User: A methionine at the very start of the target chain marks this site, alongside a leucine-rich helix and several loops. The target is an N-acetylmuramoyl-L-alanine amidase from Gammaproteobacteria, and the binder is a 71-residue minibinder.

Target sequence: MNEIIIHCADVPNGRGDTVEDINRWHRERGFTRDMSIAPEFNQDLQSIGYHYVIEVTGIIQSGRPLTESGAHVSGHNFNTVGICLIGRDQFTPDQWQSLRQLILDLRALLPAYTSVKGHREYNNNKTCPGFDVRTYAAQDYFPEAAHILKIT

Starting binder: DNESEEIFRRMYYEPHLKNQGLPAEKLEFTEEDERRFRSLIRKFRETGDMKYLAQIYRLLRRKAKELRRRQ

This is the structural model for those sequences.
């Protein structure tokens, strides 16, 4: 396992979609997990393709266990961790705090050469995750102000 | 490598327990469990080999089952 790939759900910024909503949408797309790998791990989430979903409150929800290949980037699901931010291109301060902490935690668990990339780096036709992950990583995982969703 | 061990417990394991309604604070590791956990984490970080991650998961799954039986 050597790569972290950041996604967004491509839903309206600040909308309260959940990991269960992601699982339902992935089920509708025909995704299924191999439940034989970790049968007790998130038994109610049998279709989700991501390993983590960060909801608008900043809560980090687990999806697939790290021992299971994701279904989040065609041709790049093997040996990768998929993290999904709820939103499109602006994320709450709590989401940014959680994403940074999750990335630092994963990089402490994974080999030192583990990269952090955005979905659109694998598909030029996509805007996901709505911000430049290369710039974000170069700034020690702090976002540009334009991508911070202001809560009023 | 206490930092890596604690991080692994918090982020891989505690959400799993919370989603099953298990009180993660009641989870108990023996000294043998701790040695195995540290050894597997070290090997996984050094190699990236998924077999070590699979063994970590099996250990954590066993501990979760033990906790469930006490609840």
């Amino acid at each position: 396992m050597n790569e972290i790939i950041i996604h967004c759900a491509d839903v309206p910024n600040g909308r309260g979609d959940t990991v269960e909503d992601i699982n339902r949408w992935h089920r509708e797309r025909g995704f299924t997990r191999d439940m034989s790998i970790a049968p007790e791990f998130n038994q109610d989430l049998q279709s989700i393709g991501y390993h983590y979903v960060i909801e608008v409150t900043g809560i980090i929800q687990s999806g697939r266990p790290l021992t299971e290949s994701g279904a989040h980037v065609s041709g790049h699901n093997f040996n990768t961790v998929g993290i999904c931010l709820i939103g499109r291109d602006q994320f709450t301060p709590d989401q940014w705090q959680s994403l940074r902490q999750l990335i630092l935690d994963l990089r402490a668990l994974l080999p030192a050469y583990t990269s952090v990339k955005g979905h659109r780096e694998y598909n030029n036709n996509k805007t996901c995750p709505g911000f430049d992950v290369r710039t974000y990583a170069a700034q020690d995982y702090f976002p540009e102000a334009a991508h911070i969703l202001k809560i009023t | 490598d206490n930092e890596s061990e604690e991080i692994f417990r918090r982020m891989y394991y505690e959400p799993h327990l919370k989603n099953q309604g298990l009180p993660a604070e009641k989870l108990e590791f023996t000294e043998e469990d701790e040695r195995r956990f540290r050894s597997l984490i070290r090997k996984f970080r050094e190699t990236g080999d998924m077999k070590y991650l699979a063994q970590i998961y099996r250990l954590l799954r066993r501990k979760a089952k033990e906790l469930r039986r006490r609840q």

How do they meet?

Reply: Every structure and binding effect described here is computed, not measured. The binder's first helix lies against target D105, L109, F41 and L66. Its second meets target A108 to L110, the following loop touches target M1, and its third reaches target L66, T67 and E40.

User: In the third helix, binder L53 rests against target L66 and T67. Does L53T weaken the interaction?

Reply: No, the predicted interaction tightens, and L53T enters the running best. Threonine keeps both contacts and hydrogen-bonds to the backbone of target L66. That bond probably helps, though neighbouring contacts also shift.

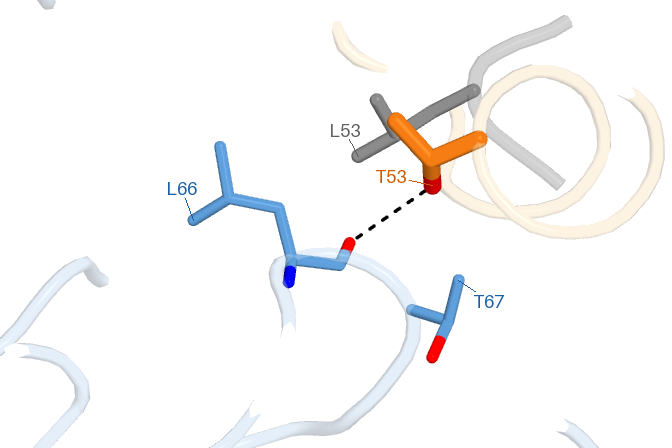
L53T beside target L66 and T67, with the old side chain gray, the new one orange and target residues blue. Throughout, dashed lines are the polar contacts of just the one model drawn; a bond that most other predictions lack is treated as absent in the text.

User: Binder I7, in the first helix, touches target D105 and L109. Does I7M make this a weaker binder?

Reply: Yes, it is predicted to be far weaker. No reliable bound arrangement emerges. Flexible methionine may fit the target helix less well than compact, branched isoleucine.

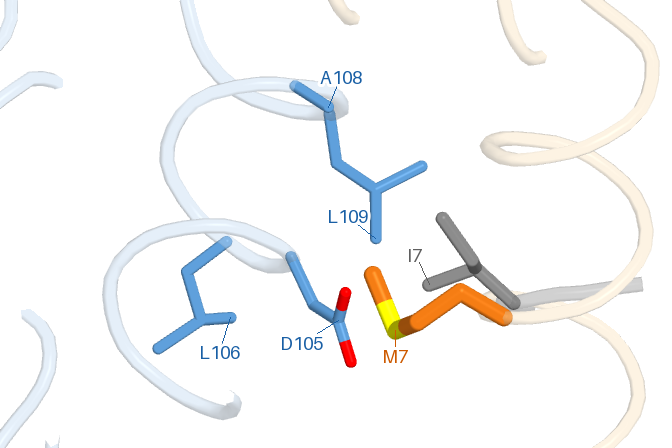
I7M with target D105, L106, A108 and L109.

User: Further along that helix, binder Q20 only grazes target E40. Is Q20K a gain or a loss?

Reply: Seemingly neither: predicted binding is about the same, so the running best stands. Lysine also just brushes target E40, apparently forming no useful charge pair.

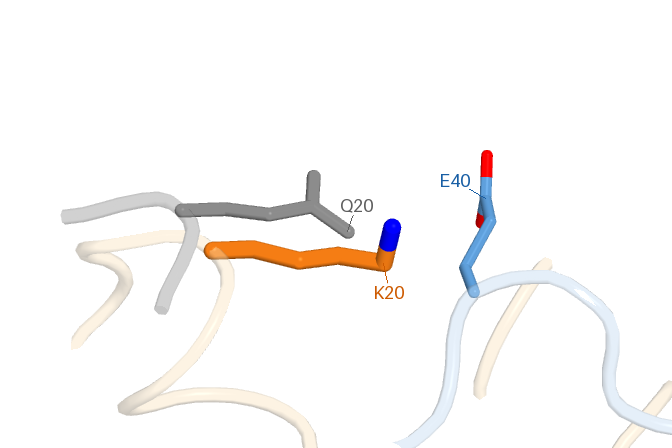
Q20K with target E40.

User: Binder M11 nestles against target Y52, L106 and L109, while binder R61 forms a salt bridge with target E40. Does M11R+R61E cost any binding?

Reply: Yes, predicted binding falls, and the pair is dropped. The binder sits differently, with its R11 near the like charge of target R107 and its E61 without a steady partner. Lost hydrophobic packing, repulsion and the missing salt bridge could all contribute.

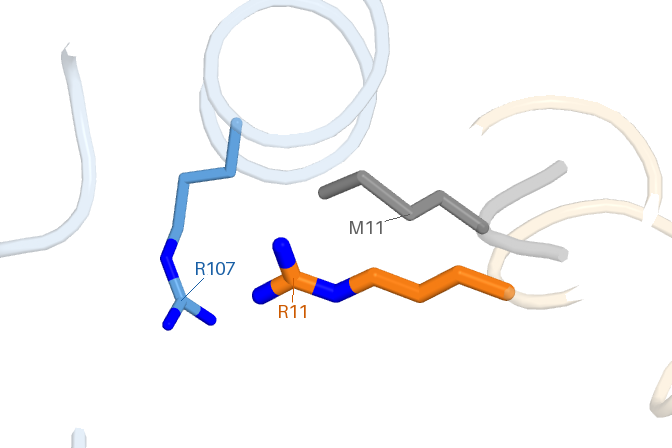
M11R near target R107, with the old binder laid onto the new pose.

User: Binder Y12 touches target P65 and L66, and binder F44, in the second helix, meets target M1, L109 and L110. Is Y12G+F44L likely to strengthen binding?

Reply: No, it is predicted to weaken it greatly, leaving no dependable pose. Two aromatic rings disappear from hydrophobic contacts, and glycine can loosen a helix, but this trial cannot divide the blame.

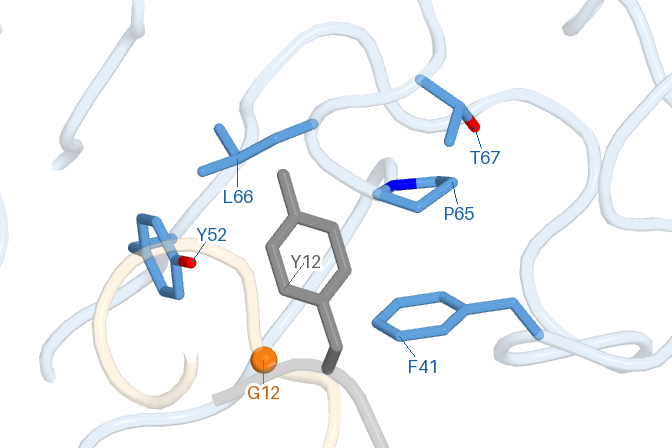
Y12G laid onto the earlier pose, with target F41, Y52, P65, L66 and T67.

User: Binder R45 hydrogen-bonds to the backbone of target R107 and L110 and leans on target A108 and L109. Does Y12V+R45I, which also replaces the ring beside target P65 and L66, weaken the interaction?

Reply: Yes, the computed interaction weakens sharply, and the binder's placement becomes uncertain. Isoleucine cannot supply arginine's side-chain hydrogen bonds, and valine has less reach than tyrosine. Either could matter.

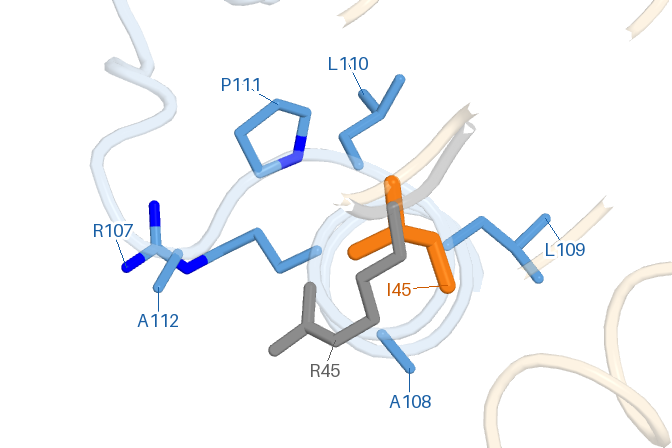
R45I laid onto the earlier pose, with target R107 through A112.

User: The running best still has Y12 against target P65 and L66, and Q20 skimming target E40. Does Y12F+Q20F make it a weaker binder?

Reply: No, a stronger one in the prediction, and both substitutions carry forward. Binder F12 keeps target L66, binder F20 rests on target E40, and binder N19 now touches target F41 and hydrogen-bonds to the backbone of target N42. Closer seating along this loop may explain the gain, which belongs to the pair.

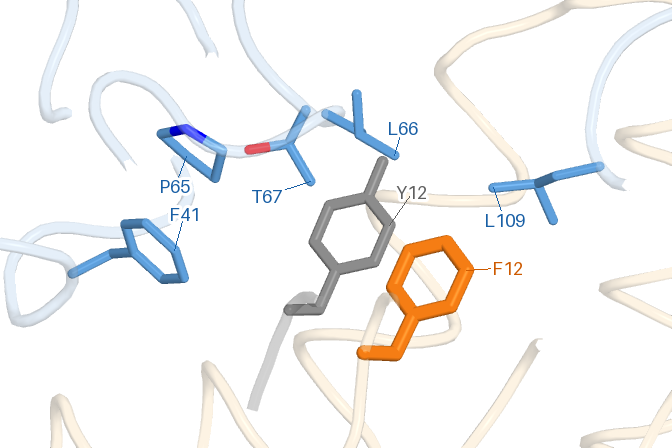
Y12F with target F41, P65, L66, T67 and L109.

User: Binder G48, in a loop, shares a backbone hydrogen bond with target M1, and binder R61 pairs with target E40. Is G48E+R61Y a gain or a loss?

Reply: A large predicted loss, with no convincing complex. Glutamate may strain or crowd the loop, while tyrosine cannot keep the salt bridge.

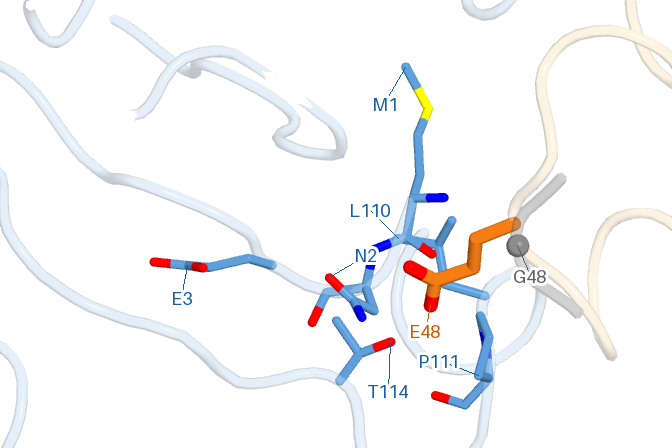
G48E laid onto the earlier pose, with target M1, N2, E3, L110, P111 and T114.

User: Nearby, binder E46 and D49 only brush target P111 and M1, respectively. Does E46Q+D49L cost anything?

Reply: Yes, modelled binding drops. Binder Q46 grazes target P111 and Y113, and binder L49 hardly reaches target M1. Such faint contacts do not explain the loss.

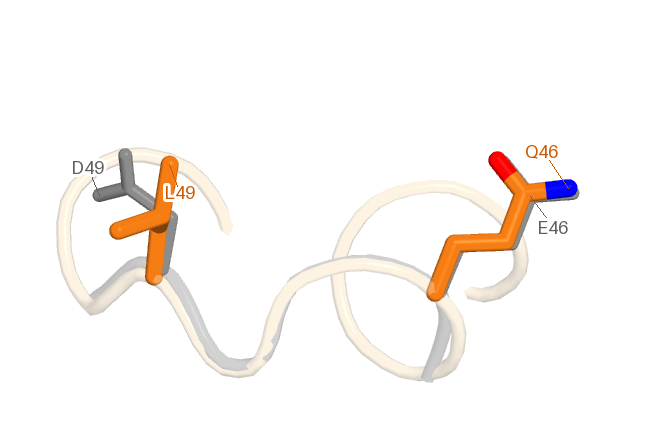
E46Q+D49L, with no target residue close enough to be drawn.

User: Is G48V alone, at the glycine bonded to the backbone of target M1, likely to strengthen binding?

Reply: No, it is expected to weaken it severely. No trustworthy pose remains. Since the original bond uses only backbone atoms, the loop probably needs glycine's small size or its unusual backbone angles.

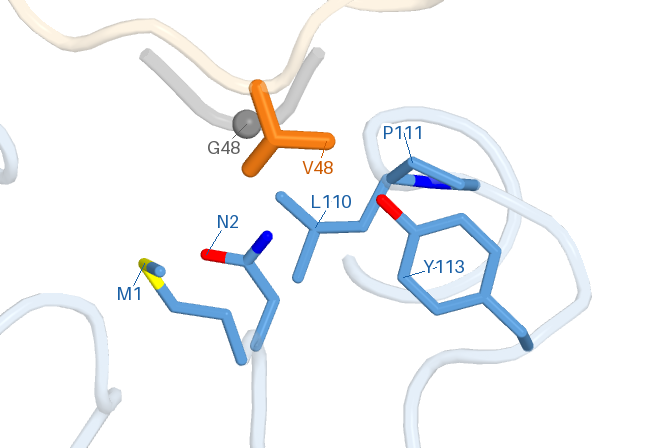
G48V with target M1, N2, L110, P111 and Y113.

User: Binder E46, in the second helix, makes only glancing contact with target P111. Does E46M weaken the interaction?

Reply: Yes, the predicted interaction weakens, so glutamate stays. Methionine just reaches target T67, and binder T53 loses its packing against target L66. Both trials that remove this glutamate fare worse, so it may support the binder's shape or position indirectly.

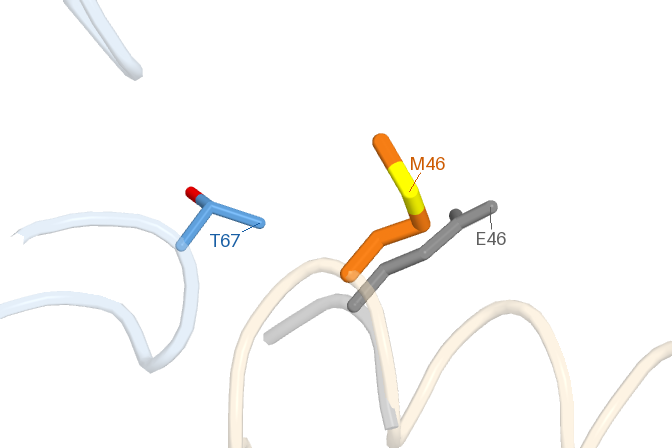
E46M near target T67, with the old binder laid onto the new pose.

User: Binder F20 lies against target E40. Binder Y57, in the third helix, hydrogen-bonds to that glutamate and touches target I37 and A38. Does F20L+Y57L make this a weaker binder?

Reply: No, a stronger one by prediction, and it becomes the running best. The leucines keep the packing, though tyrosine's hydrogen bond goes. Binder S4 and R61 gain hydrogen bonds to the backbone of target A108 and I37, respectively, and binder H16 meets target P65, while binder T53 loses packing against target L66. Smaller side chains may let the helices settle closer.

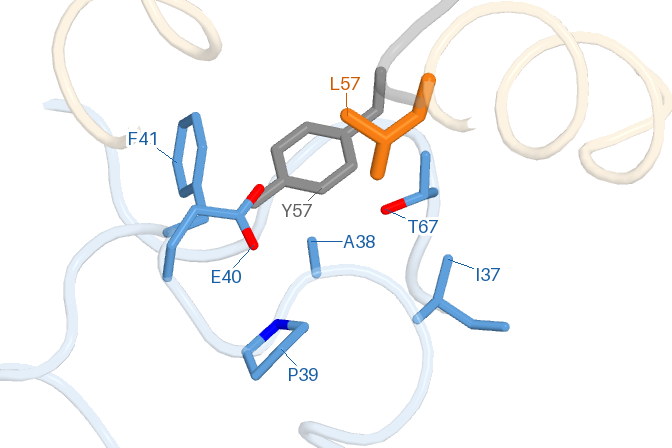
Y57L with target I37 through F41 and T67.

User: Binder F12 now touches target L66 and T67, and binder H16 touches target F41 and P65. Is F12D+H16L a gain or a loss?

Reply: Seemingly a heavy loss in computed binding. The binder finds no settled position. Aspartate would put a charge against a hydrophobic patch, and leucine may fit less well than histidine's flat ring; their effects cannot be separated.

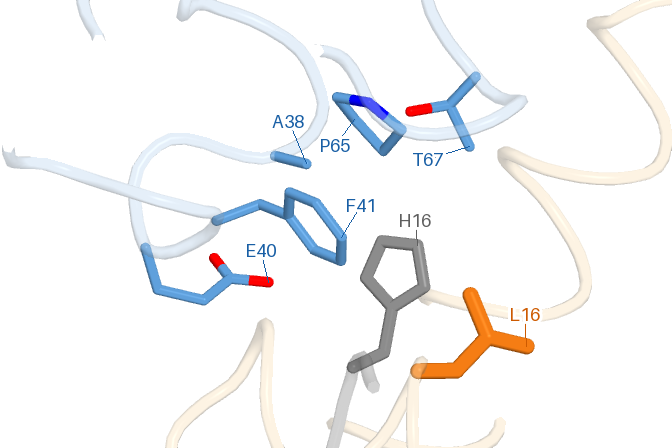
H16L laid onto the earlier pose, with target A38, E40, F41, P65 and T67.

User: Binder L20 rests on target E40. Does going back with L20F cost any binding?

Reply: Yes, predicted binding declines, so leucine stays. Phenylalanine touches the same residue, so the contacts offer no explanation, but this isolates a preference for leucine when the binder also has L57.

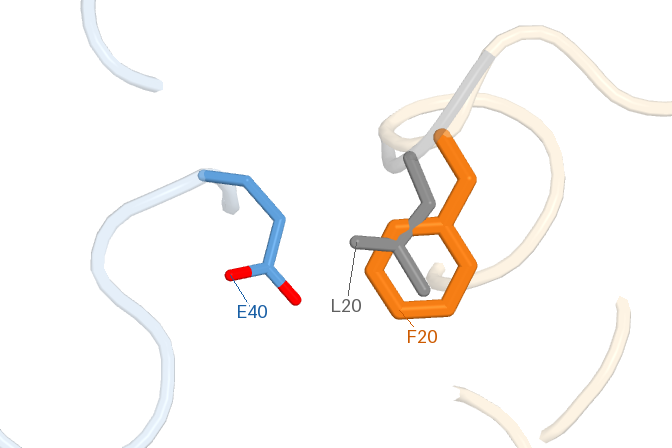
L20F with target E40.

User: Binder A24 lies in a loop with no steady target contact. Is A24G likely to strengthen binding?

Reply: Yes, the prediction is stronger binding, and A24G joins the running best. Glycine makes no steady contact either, so the benefit is presumably indirect, perhaps an easier turn after the first helix.

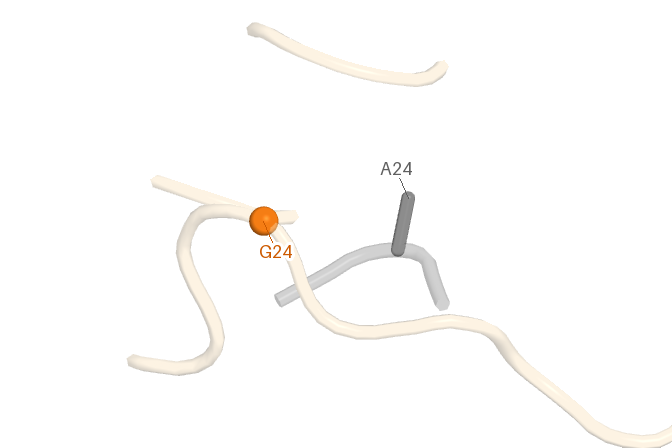
A24G, with the old binder laid onto the new pose and no target residue close enough to be drawn.

User: Binder G48 still shares its backbone hydrogen bond with target M1. Does G48H weaken the interaction?

Reply: Yes, the modelled interaction is far weaker, with no reliable pose. As with valine, and glutamate in its paired trial, a side chain here probably crowds or distorts the loop.

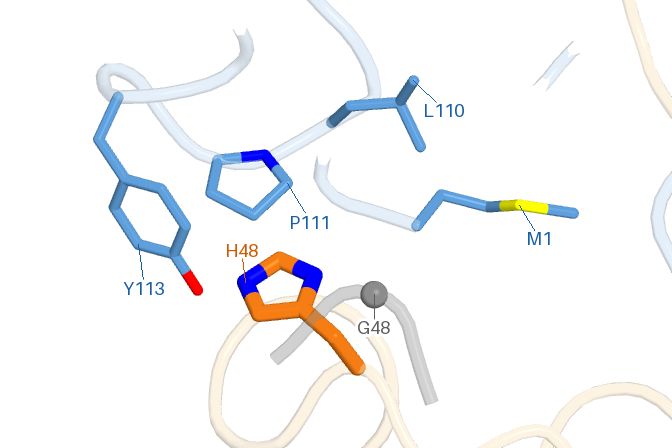
G48H with target M1, L110, P111 and Y113.

User: Which design is best overall?

Reply: The one carrying Y12F+Q20L+A24G+L53T+Y57L. It is predicted to bind far better than the start, with a confidently modelled interface.

Final binder: DNESEEIFRRMFYEPHLKNLGLPGEKLEFTEEDERRFRSLIRKFRETGDMKYTAQILRLLRRKAKELRRRQ

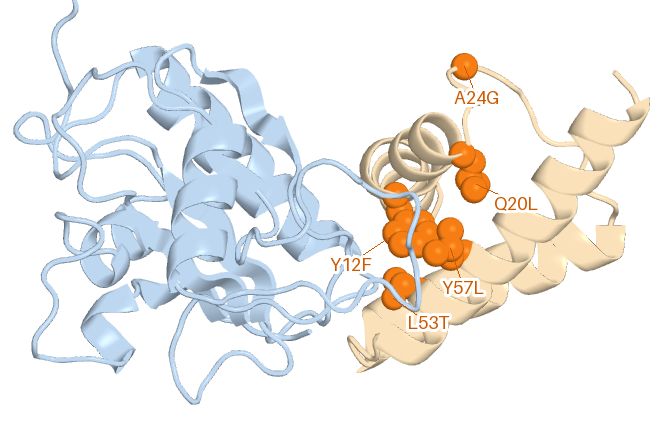
The final complex, with the target pale blue, the binder pale orange and side chains that differ from the start as orange spheres.

User: What does this target want from a binder?

Reply: The predictions favor hydrophobic side chains against the target's leucines: binder I7, F8 and M11 around target L109, binder F44 at target L110, and binder F12 at target L66. Along the target loop from I37 to N42, they favor binder leucines at 20 and 57, with binder H16 beside target F41.

Around that packing, they favor polar groups that reach the target's backbone, as binder S4, N19, R45 and T53 do, and binder arginines at 10 and 61 opposite target D105 and E40. Glycine suits the binder's loops, at 24 and especially at 48, beside target M1.

On the binder, they argue against a side chain at 48 and methionine at 7. Less certainly, because those substitutions mostly come in pairs, they also discourage charge at 11 or 12, losing the ring at 12, and replacing R45, E46 or R61.